Substitutions in a minibinder against a Hamiltonella outer membrane protease

The target was the outer membrane protease, receptor for phage OX2, from Candidatus Hamiltonella defensa.

Target sequence: MKKTLIYSVLAMGSMVGISSANAELENSLSVGYAWSSLGVIDEKNKLKTNKDAGPKGINLKYRYEIDNQLGIITSFTYLRKKDDLLVKIGSTDINYSLNFNYYSLLIGPTYRFNEWVSGYAALGFVHSKVKEAAKFINIDEKADNKKNGFAGMIGFQVNPMTNIVIDGSFEYAKSVYGKKAKVWSIGLGYRF

Starting binder: DLYARRLDQLKKDTAILFDQPDSIIAENPELSDDEIKALYKQVLAFFIDNMTVIMMDKYEPDN

The two are predicted to dock like this:
Amino acid sequence: MKKTLIYSVLAMGSMVGISSANAELENSLSVGYAWSSLGVIDEKNKLKTNKDAGPKGINLKYRYEIDNQLGIITSFTYLRKKDDLLVKIGSTDINYSLNFNYYSLLIGPTYRFNEWVSGYAALGFVHSKVKEAAKFINIDEKADNKKNGFAGMIGFQVNPMTNIVIDGSFEYAKSVYGKKAKVWSIGLGYRF
Amino acid sequence: DLYARRLDQLKKDTAILFDQPDSIIAENPELSDDEIKALYKQVLAFFIDNMTVIMMDKYEPDN
């Protein structure tokens, strides 16, 4: 198949935001919930789960099926965690705030095992930001840190019906402020 | 709970550090407001640097 024809079809689909019901069902778009499972650690102490939970957010995936077996998937993940604490230091208080943001963009091959089940792997790039502030009386101090890194992902998609996508993935990124980010996602999508 | 222990230790260390600006100000009465603020900002910077590690351990514990 000529590359020019493939590019033309993909460009037309992207530019128009195609709502056409194409019988070939080449495209899938999914939206998911993403979270770091390690942030929910101290359940026995009954600490505030949202306060003690790790970064969480959204995952967006777009898949194009080249043929009945192979495809390409692109994944975007956004995680956020915001904390505000009043930390008592003897007779004084420090107002501390932290805002963590995590962005990832990965791409990789997909493989369709049958009408219902597909698997994929992807690699890509992570950008994370940490903004902090500490305030004592009318004196404040701030820090702004940014890190870049690499991430990998494995995942699966299930089509319980030809147009419905259930997506699940595990993303792993090194060097997120000296930590390893482990990110799960689950989503729903549409195949068209 | 490692998070709680580390936070408690940071609270103690920061409390000790707050005594240093107070002593310097008492011994140097000619310090400007900006110089005084800079002393306390150093203590806050120490606190932030240590809180970053503690909060990242809370979110993504190092096993």

Every structure and outcome here came from a model prediction, not an experiment.

1. M55N replaced a binder methionine that lay against target D83, L85, Y96 and L98. Introducing it brought a predicted decline in binding. The asparagine hydrogen-bonded to Y96 and still reached L98, but lost D83 and L85, and the binder shifted. A short, polar side chain probably covered this largely hydrophobic patch less well.

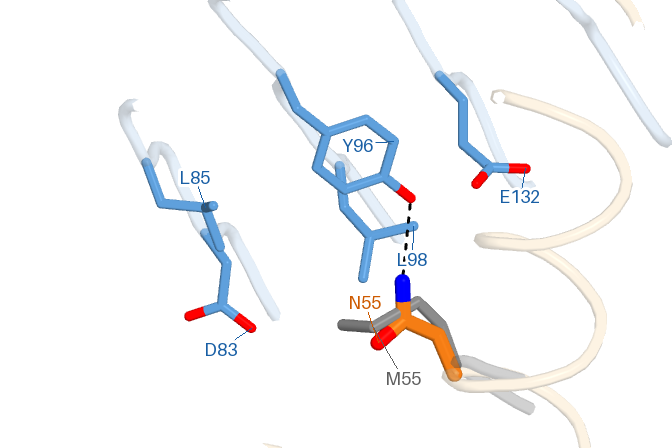
M55N near target D83, L85, Y96 and L98, with the old side chain gray, the new one orange and target residues blue. The close-ups each come from a single predicted structure, whose polar contacts are dashed; some don't hold up in repeat predictions, and the text doesn't count them.

2. F47Y added a hydroxyl to a binder ring that rested on target V87, I94 and Y96. The substitution weakened predicted binding. The model could not place the variant reliably, so its contacts were unknown, but burying a polar group among these side chains may have been costly.

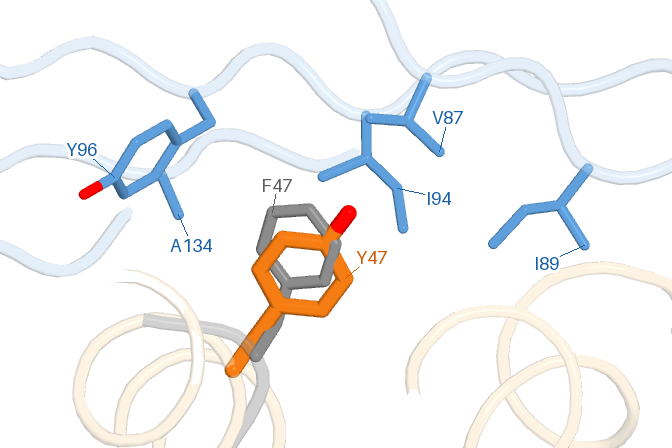
F47Y beside target V87, I94 and Y96.

3. E30S changed a binder loop residue with no consistent target contact. The variant was predicted to bind about as tightly as the incumbent, still the starting design. Serine also stayed clear of the target, which likely explained the indifference.

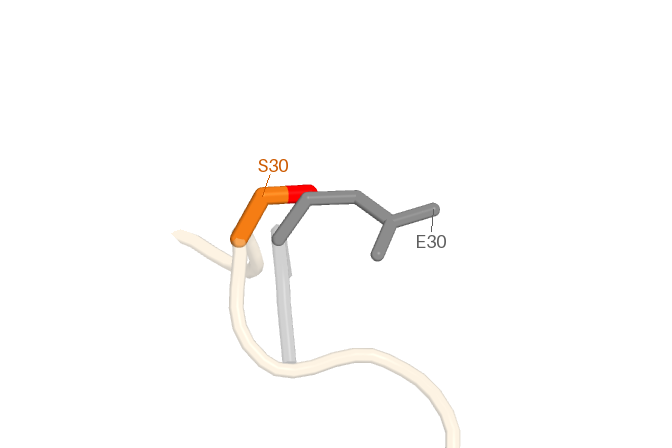
E30S, with no target residue close enough to show.

4. A15V/L44W/F47E altered three binder positions: A15 grazed target I89, L44 nestled among I94, A134, F136 and I139 to E141, and F47 covered V87, I94 and Y96. The predicted outcome against the incumbent was a large loss. No dependable pose emerged. Crowding at 44 and a buried charge at 47 were both plausible causes, but could not be separated.

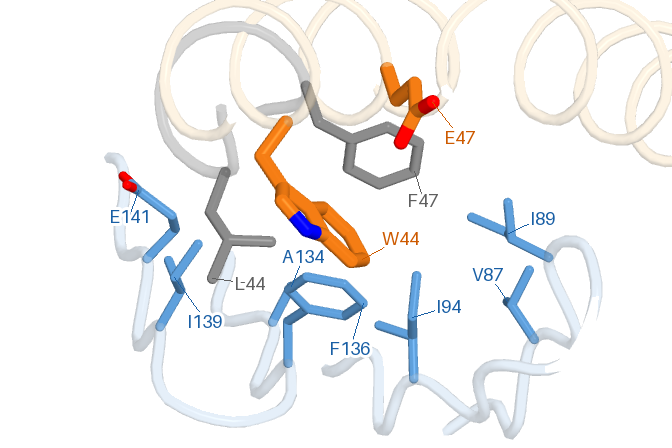
L44W/F47E among target V87, I94, A134, F136 and I139.

5. R6Q/K58R changed binder R6, which had no stable contact, and K58, which brushed target G39, I41, D52 and D83. Binding was expected to stay level with the incumbent. Q6 made no steady contact either, and R58 only skimmed L38, G39 and D83. Small contact gains and losses elsewhere may have canceled out.

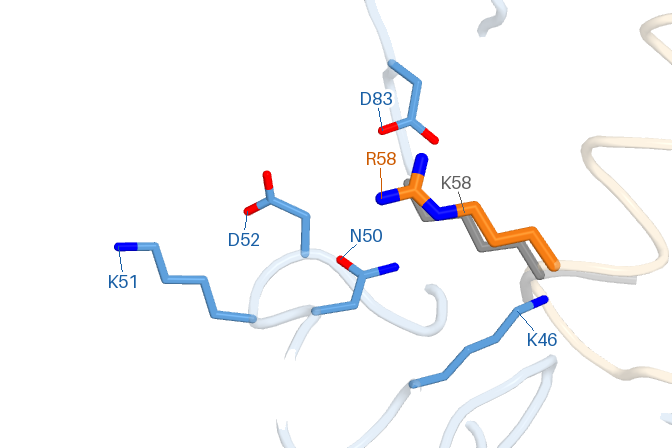
K58R near target N50, D52 and D83.

6. K11M/L44F replaced binder K11, which leaned on target V87, and the enclosed L44 beside target I94, A134 and F136. Predicted affinity worsened sharply. The complex could not be modelled with confidence. As in design 4, an aromatic ring at 44 may have been too bulky, though K11M could have contributed.

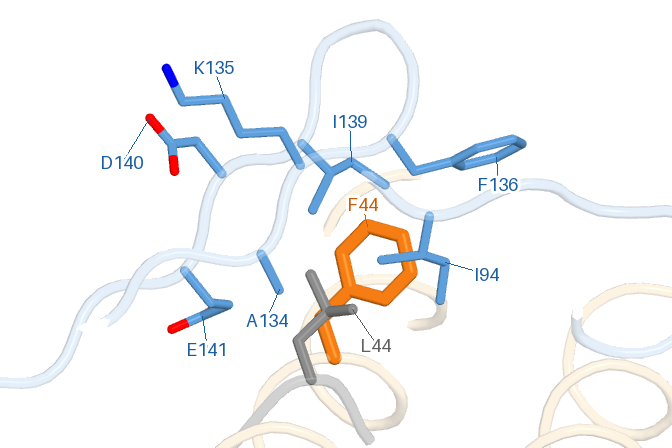
L44F surrounded by target I94, A134, F136 and I139.

7. L10N/K58R/E60F changed the binder's noncontacting L10, the lightly touching K58, and E60, which hydrogen-bonded to target S36 and met A181. Together they brought a predicted improvement in binding, and this design became the incumbent. F60 spread across target S36, P55, F100, V176, K179 and A181, while N10 made no steady contact and R58 grazed N50 and A53. The ring's cover of a mostly nonpolar patch was the likeliest explanation, although it was never tested alone.

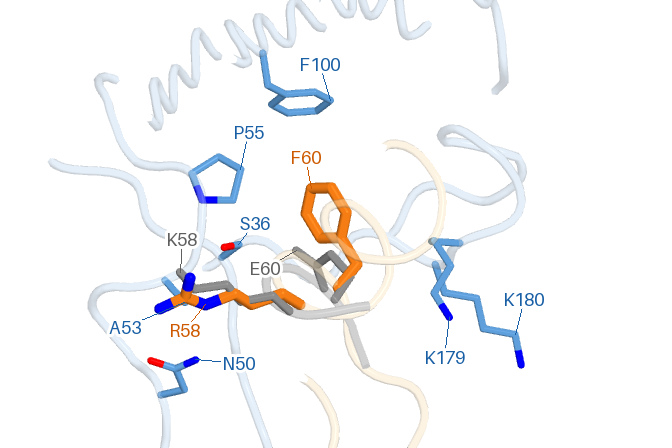
E60F/K58R with target S36, A53, P55, F100 and K179.

8. In L7M/K41W/R58M, binder L7 had no regular contact, R58 grazed target N50 and A53, and K41 formed a salt bridge with target E141 and a hydrogen bond to the D140 backbone. The trio left predicted binding essentially as it was. W41 lay against E141 and hydrogen-bonded to it, perhaps making up for the lost salt bridge. The new methionines only brushed the target.

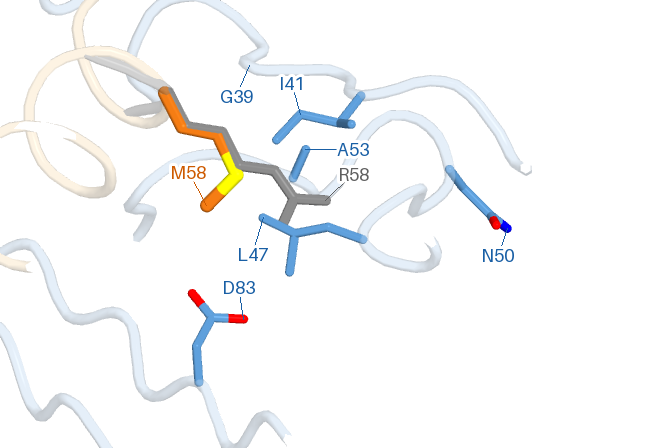
R58M near target N50, A53 and D83.

9. F47R/Y59Q removed two binder rings: F47 sat on target V87, I94, Y96 and A134, while Y59 met P55, K81, L98 and F100 and hydrogen-bonded to D83. The variant was predicted to bind far less tightly than the incumbent. Its placement was uncertain, but swapping both rings for flexible polar side chains probably sacrificed much hydrophobic burial.

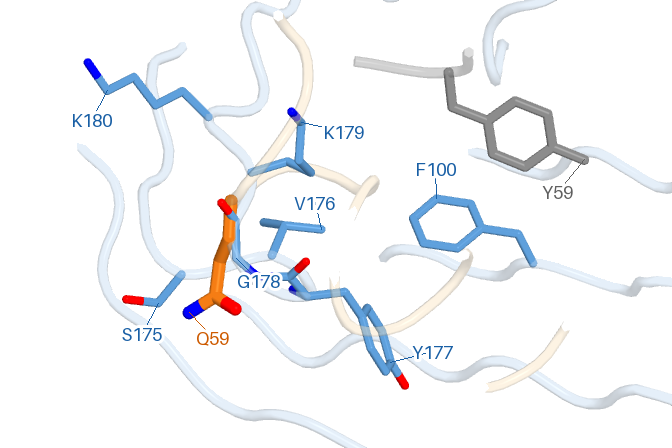
Y59Q overlaid on the earlier design's pose, near target F100, V176, Y177 and K179.

10. Q20E/P21V changed neighbors in the binder's first helix, neither in steady contact with the target. The predicted outcome was a gain, making this the new incumbent. Neither new residue engaged the target, though binder F18 picked up target I89. Replacing a helical proline may have settled the helix, but the contacts alone did not explain the result.

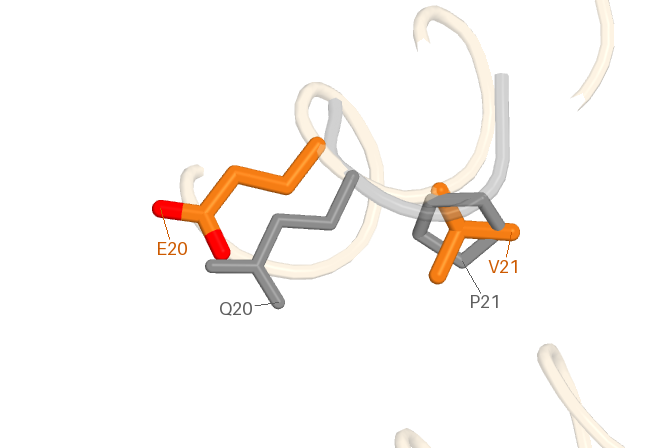
Q20E/P21V, with no target residue within drawing range.

11. M55F/M56F replaced binder M55, against target D83, L85, Y96 and L98, and M56, against L98, F100, V130 and Y177. Binding was expected to fall steeply relative to the incumbent. F55 now met K81, L98 and F100, and F56 met F100, V176 and Y177. Binder Y59 lost L98 and its hydrogen bond to D83, suggesting that the rigid rings disturbed a fit that flexible methionines allowed.

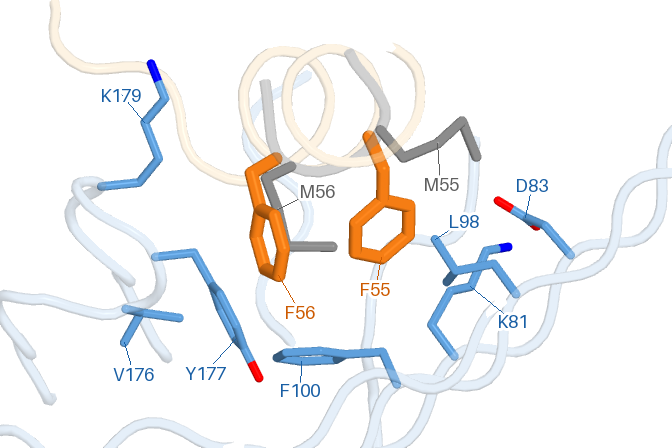
M55F/M56F beside target K81, D83, L98, F100 and Y177.

12. K41L/M55F changed the binder lysine linked to target D140 and E141, and the methionine on the patch around target Y96. Predicted affinity worsened. L41 touched I139 and E141 without polar bonds, F55 kept D83, Y96 and L98 but lost L85, and binder T52 lost its backbone hydrogen bond to target E132. Either substitution could have been responsible, though M55F had also featured in the previous loss.

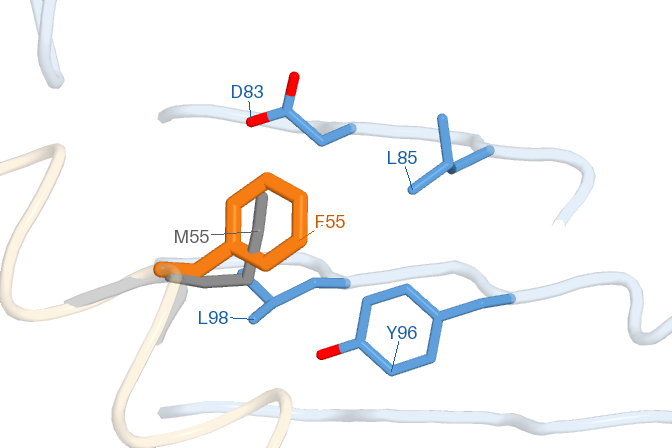
M55F against target D83, L85, Y96 and L98.

13. K37E reversed the charge of a binder residue resting on target I139. It brought no real shift in predicted binding. Glutamate kept that contact, presumably through its carbon stem. Binder K41 lost its bonds to target D140 and E141, hinting that these were dispensable.

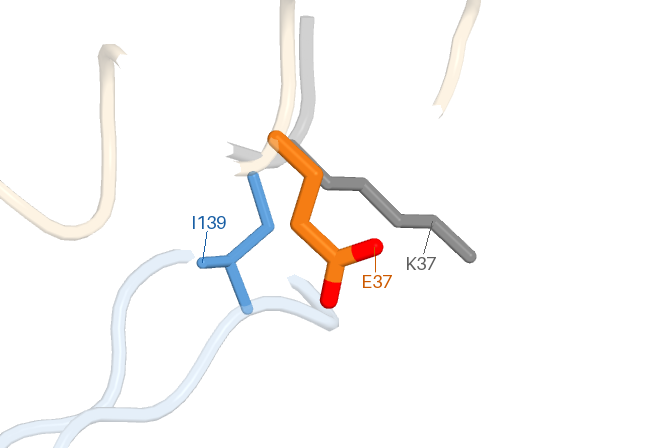
K37E next to target I139.

14. R6Q returned on its own, at a binder position still lacking steady target contact. It strengthened predicted binding, and the variant became the incumbent. Q6 stayed off the target, and the only new contact was between binder Y59 and target A53. That hardly explained the gain, particularly since R6Q/K58R had been neutral in an earlier background.

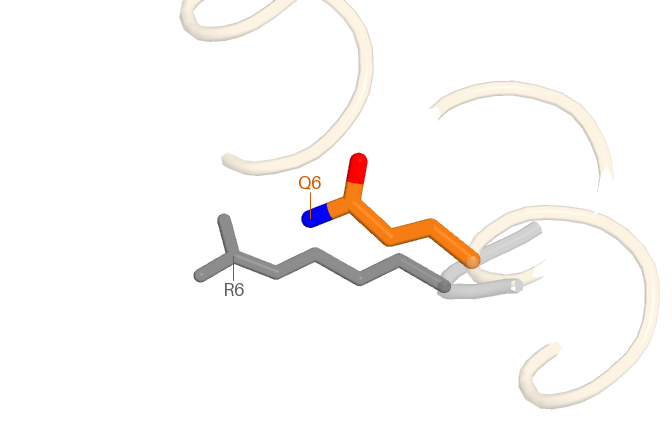
R6Q, with no target residue near enough to appear.

15. L44M/R58P/F60L replaced binder L44 in its pocket by target I94 and F136, R58 against A53, and F60 on the patch around P55, F100 and V176. The variant was predicted to bind much less tightly than the incumbent. The binder shifted: M44 lost I139 and D140, P58 met K179, L60 held no steady contact, and Y59 left A53, P55 and K81. Proline may have distorted the helix end just as the neighboring ring was lost, but no single cause was isolated.

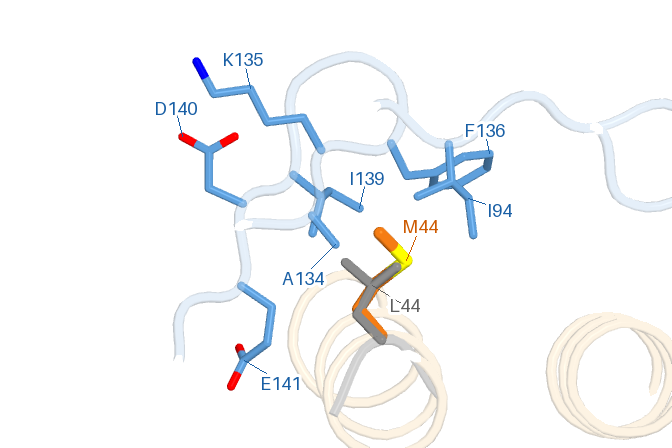
L44M among target I94, A134, K135, F136 and E141.

The best overall was design 14, carrying R6Q/L10N/Q20E/P21V/K58R/E60F. It had a confidently modelled interface and was predicted to bind far better than the start.

Final binder: DLYARQLDQNKKDTAILFDEVDSIIAENPELSDDEIKALYKQVLAFFIDNMTVIMMDRYFPDN

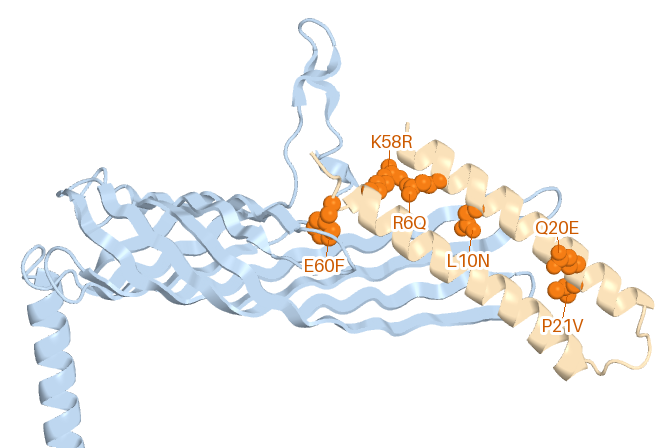
The final complex, with the target pale blue, the binder pale orange and the substituted side chains as orange spheres.

The predictions favored a closely fitted hydrophobic face along the binder's second helix: leucine at 44 between target I94, A134 and F136, phenylalanine at 47 over V87, I94 and Y96, and flexible methionines at 55 and 56 around L98. Beyond these, they favored tyrosine at 59, bonded to target D83, and phenylalanine at 60, near P55, F100 and V176. Binder F18, Y40, I48 and T52 also supported the modelled interface but were never varied. Positions 30, 37 and 41 appeared more tolerant.

The predictions argued against added polarity at 47 or 55. With less certainty, because these substitutions came in combinations, they also disfavored aromatic rings at 44, 55 or 56, proline at 58, and loss of the rings at 59 or 60.